A methionine lay exposed on a helix, a greasy spot on a surface crowded with arginines. It belonged to our target, the bacterial large ribosomal subunit protein bL17.

The target sequence was: MKHQKNFKRLNMAGPLRMAVLRNQVISLIMNGSLTTTKARAKEARRFAERLVTLARGGNEMTLRRRAKALLPYKEEALVKLFKEIAPRYIERPGGYTRVLLLGRRMSDTAEMARIEWV

The starting minibinder, 65 residues forming two helices, was: MTELERVIAALDEKLPIMLATSDAYMADPENEELLEALNEYFEAYDELAEKEEELEEEEAAAANQ

That methionine was the target's Met18. The binder covered it with mostly nonpolar side chains, while its acidic residues paired with the surrounding arginines and lysines. Every structure here was predicted, and every effect on binding was a computational judgment of the modelled interface, not a measurement. Each design was made by mutating the best binder so far, which I'll call the parent.

The first mutation was Pro16 to Ile, in helix 1, where the proline rested against target Arg50. Predicted binding, given this mutation, rose. Isoleucine kept that contact, although binder Asp12 lost a backbone hydrogen bond to the same arginine. Proline disrupts helices, so removing it may have steadied this one. This design became the parent.

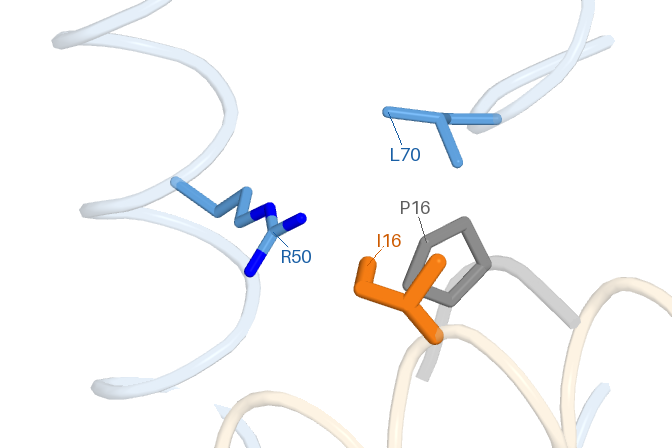
Pro16 to Ile, with the old side chain gray, the new one orange, and target Arg50 and Leu70 blue. Dashes in these pictures mark polar contacts in a single prediction; a bond that most other predictions lack is treated as absent in the text.

Next came Leu11 to Tyr, Leu19 to Ile, Asn39 to Met and Phe42 to Lys. Leu11 had touched target Arg46; Leu19, target Met18, Arg22 and Phe47; and Phe42, target Gly14, Arg17 and Met18. Asn39 had grazed target Asn11. With these mutations, modelled binding came out far weaker than for the parent. The binder could not be placed reliably. Putting lysine on a nonpolar patch was one possible cause among several.

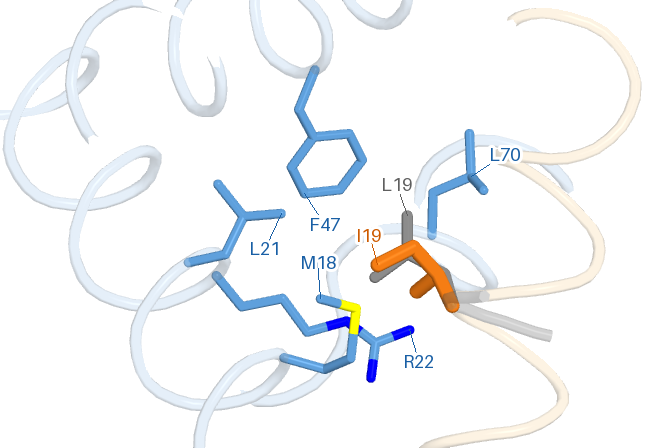
Leu19 to Ile, laid onto the parent's pose, near target Met18, Arg22 and Phe47.

Glu53 to Trp replaced a helix 2 residue that formed salt bridges with target Lys38 and Lys42. There was reason to expect that this made binding weaker. Tryptophan leaned on target Ala39 and Lys42, but that packing apparently could not repay the lost charge pairing.

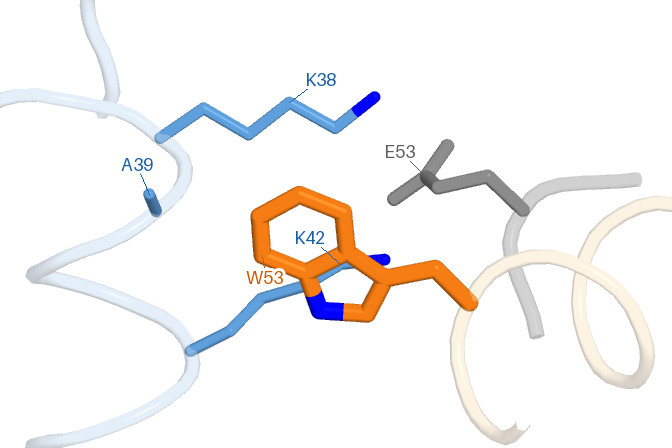
Glu53 to Trp beside target Lys38, Ala39 and Lys42.

Another design combined Glu13 to Trp, Ile16 to Tyr, Ser22 to Met and Tyr45 to Lys. Glu13 had no regular partner, Ile16 met target Arg50, and Ser22 met target Met18. Tyr45 lay against target Glu43 and hydrogen-bonded to target Arg46. Computed binding, given this set, dropped steeply. No dependable complex emerged. Crowding at position 22 or a lysine facing an arginine might have been responsible.

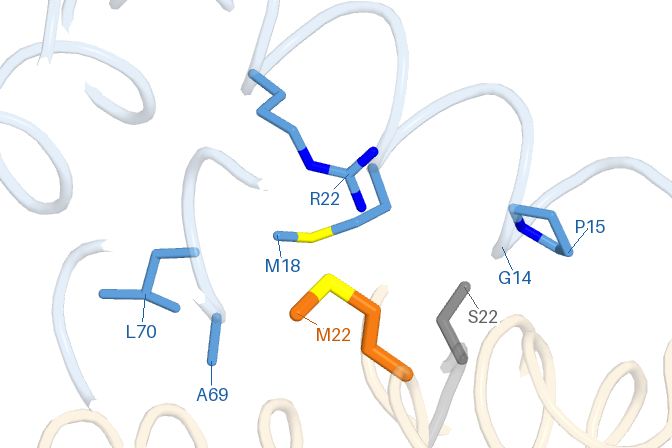
Ser22 to Met near target Gly14, Pro15, Met18 and Arg22.

Ser22 to Ile changed only the small helix 1 residue touching target Met18. With this mutation, predicted binding came out far weaker than for the parent. The binder had no convincing placement. I would infer that the helix passed too close to the target here to admit a larger, branched side chain.

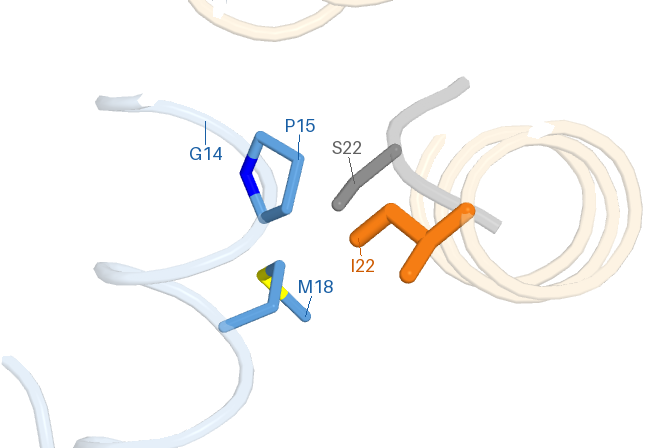
Ser22 to Ile with target Gly14, Pro15 and Met18.

Then came Leu15 to Met, Asn39 to Asp and Phe42 to Ile. Leu15 had nestled against target Leu21, Arg46 and Phe47, Asn39 had brushed target Asn11, and Phe42 had covered target Gly14, Arg17 and Met18. There was reason to expect that the combination made binding neither stronger nor weaker. Met15 reached target Leu21, Glu43 and Phe47, Asp39 had no lasting contact, and Ile42 kept only target Gly14. Both packing positions stayed hydrophobic, which perhaps sufficed. The parent was retained.

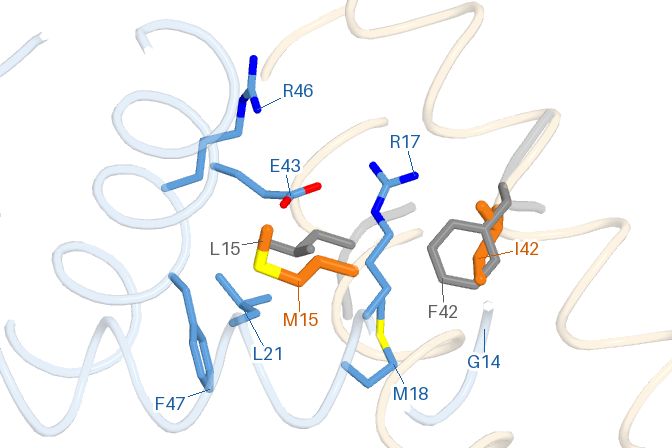
Leu15 to Met and Phe42 to Ile among target Gly14, Arg17, Leu21 and Phe47.

Glu56 to Arg reversed a charge on helix 2 that had paired with target Lys42. Predicted binding, given the reversal, stayed about level. The arginine sat near the like charge of target Arg45, and binder Leu15 lost touch with target Arg46. This outlying salt bridge probably mattered little, and the parent stayed.

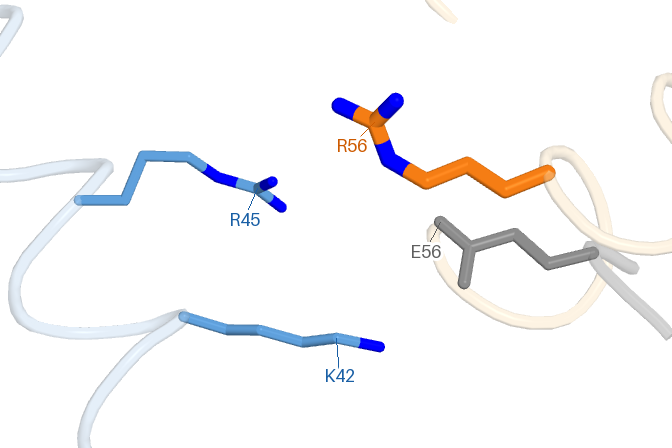
Glu56 to Arg near target Lys42 and Arg45.

Leu11 to Gln, Glu32 to Gln and Asp46 to Trp followed. Leu11 had lain along target Arg46, Glu32 had no steady partner, and Asp46 had formed a salt bridge with target Arg17. With these mutations, computed binding came out far weaker than for the parent. There was no trustworthy arrangement to inspect, so lost packing, lost charge pairing and added bulk all remained candidates.

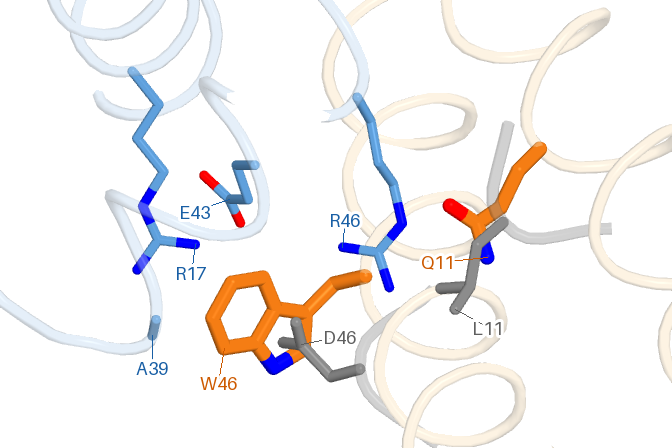
Asp46 to Trp and Leu11 to Gln with target Arg17, Glu43 and Arg46.

The next design carried Ala20 to His in helix 1, Pro29 to Gln in the loop and Asn39 to His in helix 2. Of the old residues, only Asn39 had even a light contact, with target Asn11. There was reason to expect that these mutations made binding stronger. His20 just grazed target Leu70 and the others held no steady contact, so the interface offered little explanation. All three were carried forward.

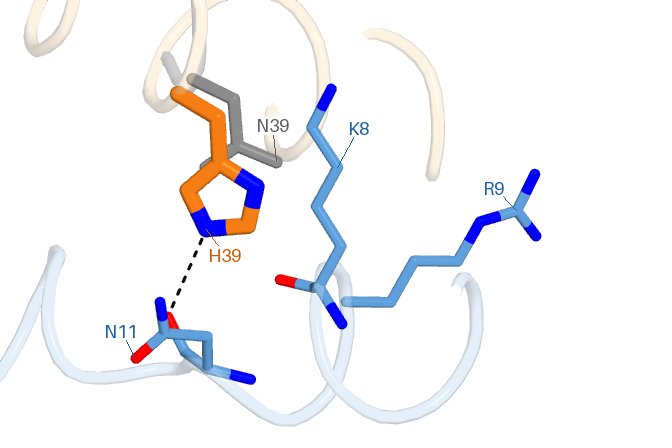
Asn39 to His near target Lys8, Arg9 and Asn11.

On that parent came Met18 to Trp, Glu43 to Trp and Tyr45 to His. The binder's Met18 had touched the target's own Met18, and binder Glu43 had been free. Tyr45 had rested on target Glu43 and Arg46, hydrogen-bonding to the latter. Modelled binding, given these mutations, fell sharply. The binder's position became uncertain, possibly because tryptophan crowded the target methionine or histidine lacked the tyrosine's reach.

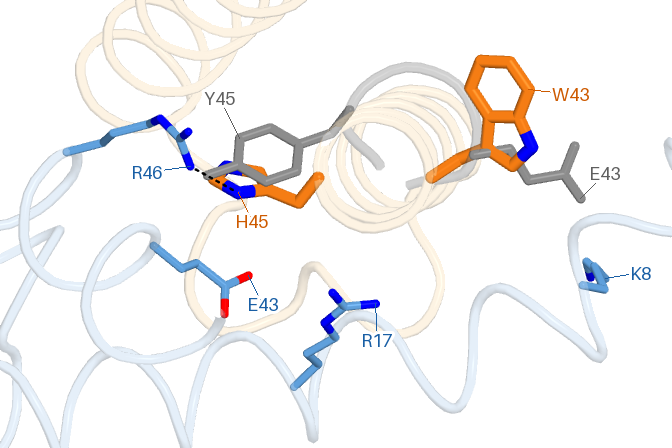
Binder Tyr45 to His and Glu43 to Trp with target Lys8, Arg17, Glu43 and Arg46.

Leu15 to Thr altered a helix 1 residue seated against target Arg46 and Phe47. With threonine, predicted binding came out weaker than for the parent. It only skimmed target Met18, Leu21 and Phe47, and binder Asp12 lost a salt bridge to target Arg46. The shorter, more polar side chain probably left this hydrophobic patch underfilled.

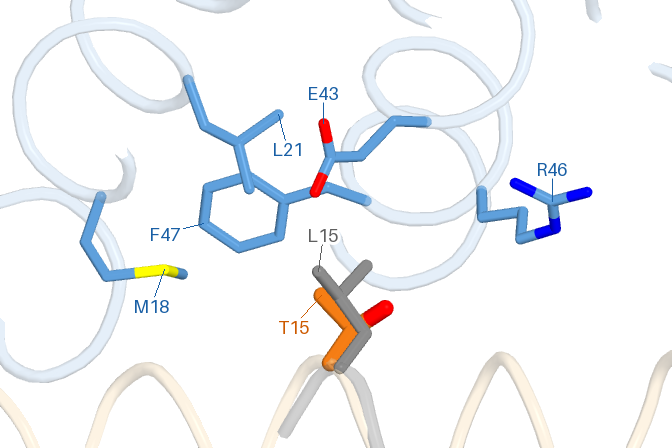
Leu15 to Thr among target Met18, Leu21, Arg46 and Phe47.

His39 to Asp changed a residue with no stable target contact. There was reason to expect that this made binding weaker. Aspartate found no partner either, so the contacts left the result unexplained.

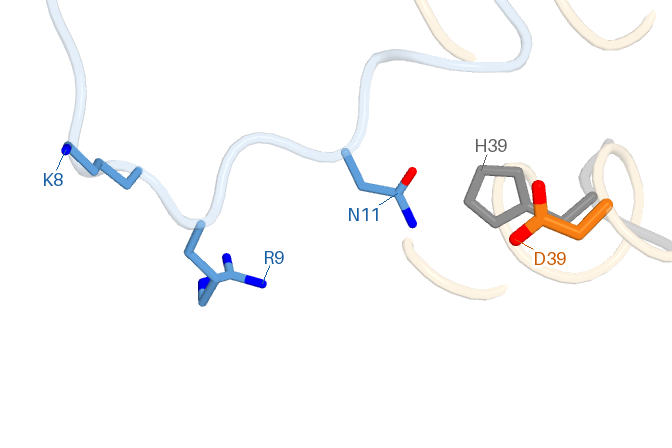
His39 to Asp near target Lys8, Arg9 and Asn11.

Met18 to Lys, Tyr45 to Lys and Asp46 to Ala came together. The methionine had met target Met18, the tyrosine target Glu43 and Arg46, and the aspartate target Arg17. Computed binding, given this set, dropped a long way. No reliable complex was found. Adding lysines and removing an acid plausibly worked against so positive a surface, though no single mutation could be blamed.

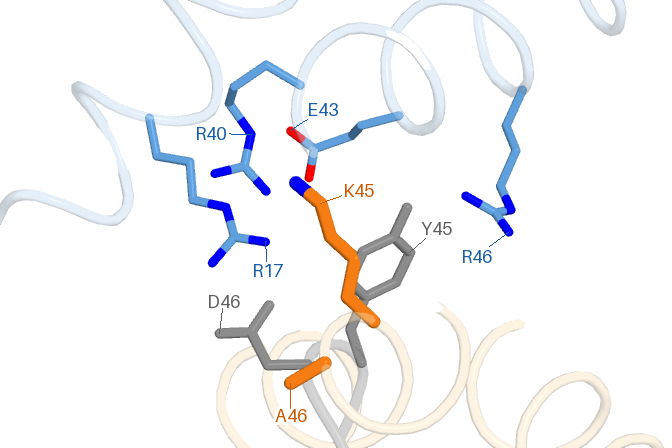
Tyr45 to Lys and Asp46 to Ala, laid onto the parent's pose, with target Arg17, Glu43 and Arg46.

Phe42 to Ile then appeared alone, replacing the ring that covered target Gly14, Arg17 and Met18. With this mutation, modelled binding came out stronger than for the parent. Isoleucine kept target Gly14 and Arg17, while binder Leu35 gained target Pro15 and binder His39 gained target Asn11. A smaller hydrophobic residue may have let helix 2 settle closer, a benefit perhaps masked earlier by its companion mutations or the different parent. It was kept.

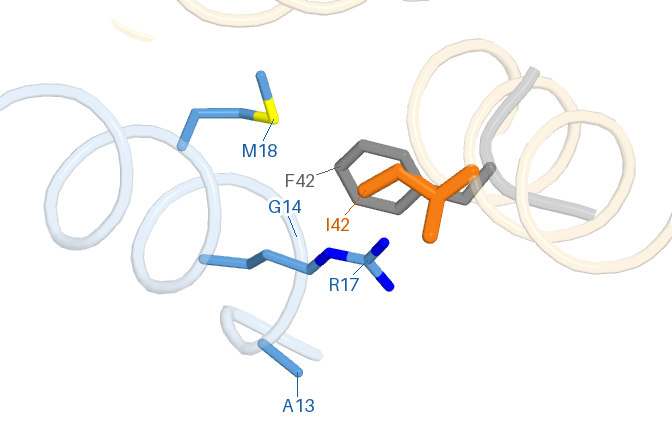
Phe42 to Ile beside target Ala13, Gly14, Arg17 and Met18.

Leu15 to Thr returned on this new parent, where the leucine still touched target Arg46 and Phe47. There was reason to expect that it made binding weaker. Threonine retained only target Phe47. Binder Ile16 gained target Leu70, but Asp12 lost its salt bridge to target Arg46, and His39 lost a hydrogen bond to the backbone of target Asn11. Again, the position seemed to need more nonpolar bulk.

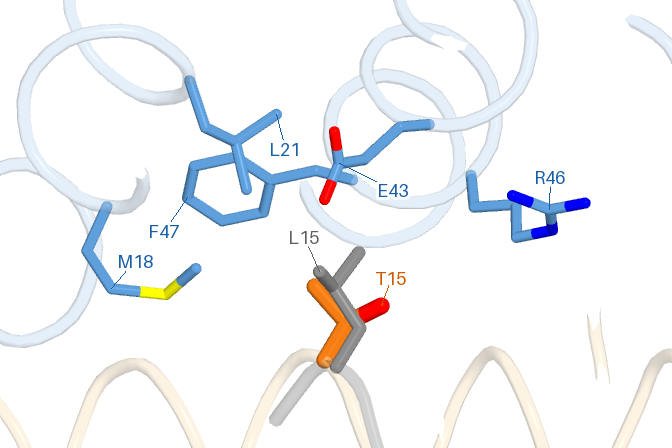
Leu15 to Thr with target Leu21, Arg46 and Phe47.

Another design joined Ile16 to Thr, Leu35 to Ile, Glu36 to Lys and Glu56 to Leu. Ile16 had touched target Arg50, Leu35 target Pro15, and Glu56 target Lys42, while Glu36 had been free. Predicted binding, given these mutations, dropped. Thr16 hydrogen-bonded to target Arg50, Ile35 met target Asn11 and Pro15, and neither Lys36 nor Leu56 found a partner. Target Met12 traded binder Tyr25 for Met26, and target Arg46 lost binder Asp12 and Leu15. That loosening around the arginine may have contributed.

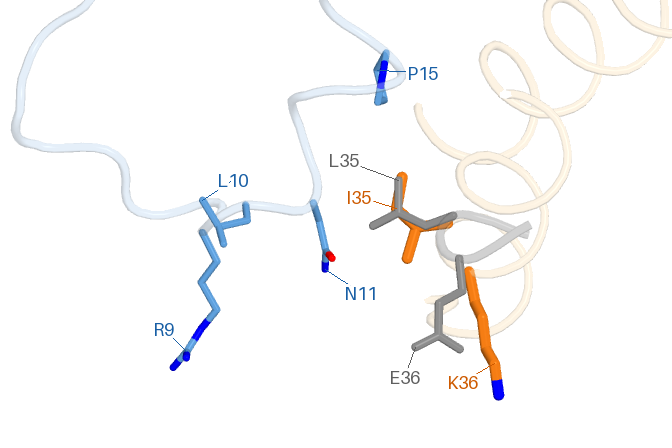
Leu35 to Ile and Glu36 to Lys near target Arg9, Leu10, Asn11 and Pro15.

Next were Lys14 to Leu, Tyr25 to Phe, Glu50 to Lys and Ala61 to Arg. Only Tyr25 had steadily touched the target, at Met12 and Pro15. With these mutations, computed binding came out stronger than for the parent. Phenylalanine kept the same partners and the rest stayed out of contact, so the contacts did not account for the gain. All four passed into the new parent.

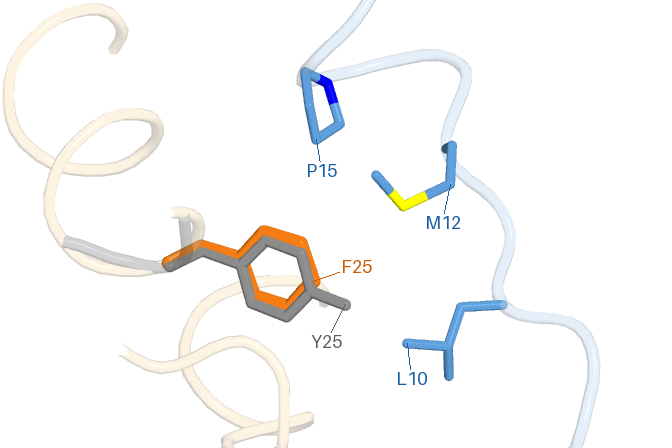
Tyr25 to Phe with target Leu10, Met12 and Pro15.

Asp12 to Trp, Gln29 to Ile, Leu38 to Trp and Ile42 to Asn followed. Asp12 had paired with target Arg46, Gln29 had brushed target Leu10, Leu38 had covered target Gly14 and Pro15, and Ile42 had touched target Gly14. There was reason to expect that this set made binding far weaker. Trp12 lay on target Phe47, Arg50 and Leu70, Ile29 grazed target Met12, Trp38 spread onto target Arg17 and Met18 as well, and Asn42 hydrogen-bonded to target Arg17. Yet binder Leu15, Ile16 and His39 lost their holds on target Arg46, Arg50 and Gly14, respectively. The large rings may have wedged the partners apart.

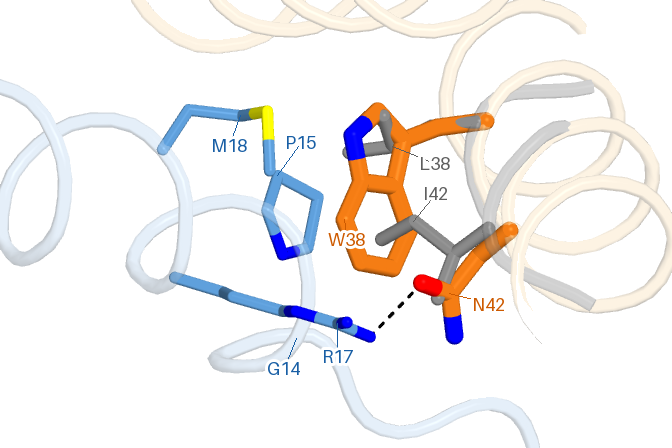
Leu38 to Trp and Ile42 to Asn, with the parent laid onto the new pose, near target Gly14, Pro15, Arg17 and Met18.

The best design overall therefore carried Lys14 to Leu, Pro16 to Ile, Ala20 to His, Tyr25 to Phe, Pro29 to Gln, Asn39 to His, Phe42 to Ile, Glu50 to Lys and Ala61 to Arg. Its predicted binding was far stronger than the starting binder's, and its interface was modelled with confidence.

Its sequence was: MTELERVIAALDELLIIMLHTSDAFMADQENEELLEALHEYIEAYDELAKKEEELEEEEARAANQ

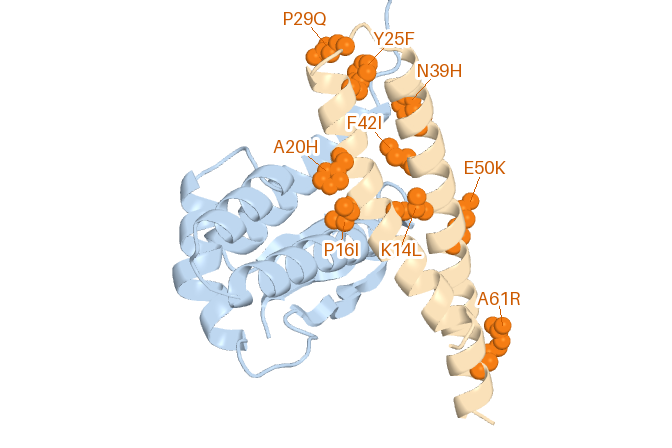
The whole final complex, with the target pale blue, the binder pale orange, and side chains that differ from the start as orange spheres.

So what did this target want? The predictions favored a close-fitting nonpolar center, with binder Leu15, Met18 and Leu19 over the patch formed by target Met18, Leu21 and Phe47, and binder Phe25, Met26, Leu35 and Leu38 around target Pro15. Single mutations supported leucine over threonine at binder position 15, isoleucine over proline at 16, a small serine at 22, histidine over aspartate at 39, and a compact isoleucine at 42.

Around that center, they favored acids facing the target's positive charges, most clearly Glu53 against target Lys38 and Lys42, whereas Glu56 was replaceable. Binder Leu11, Asp12, Tyr45 and Glu52 surrounded target Arg46, and Asp46 paired with target Arg17, though none of these was tested alone. The predictions argued against enlarging position 22, shrinking position 15 or giving up the acid at 53. More tentatively, since those mutations came in groups, they disfavored lysines and tryptophans in the middle of the binding face.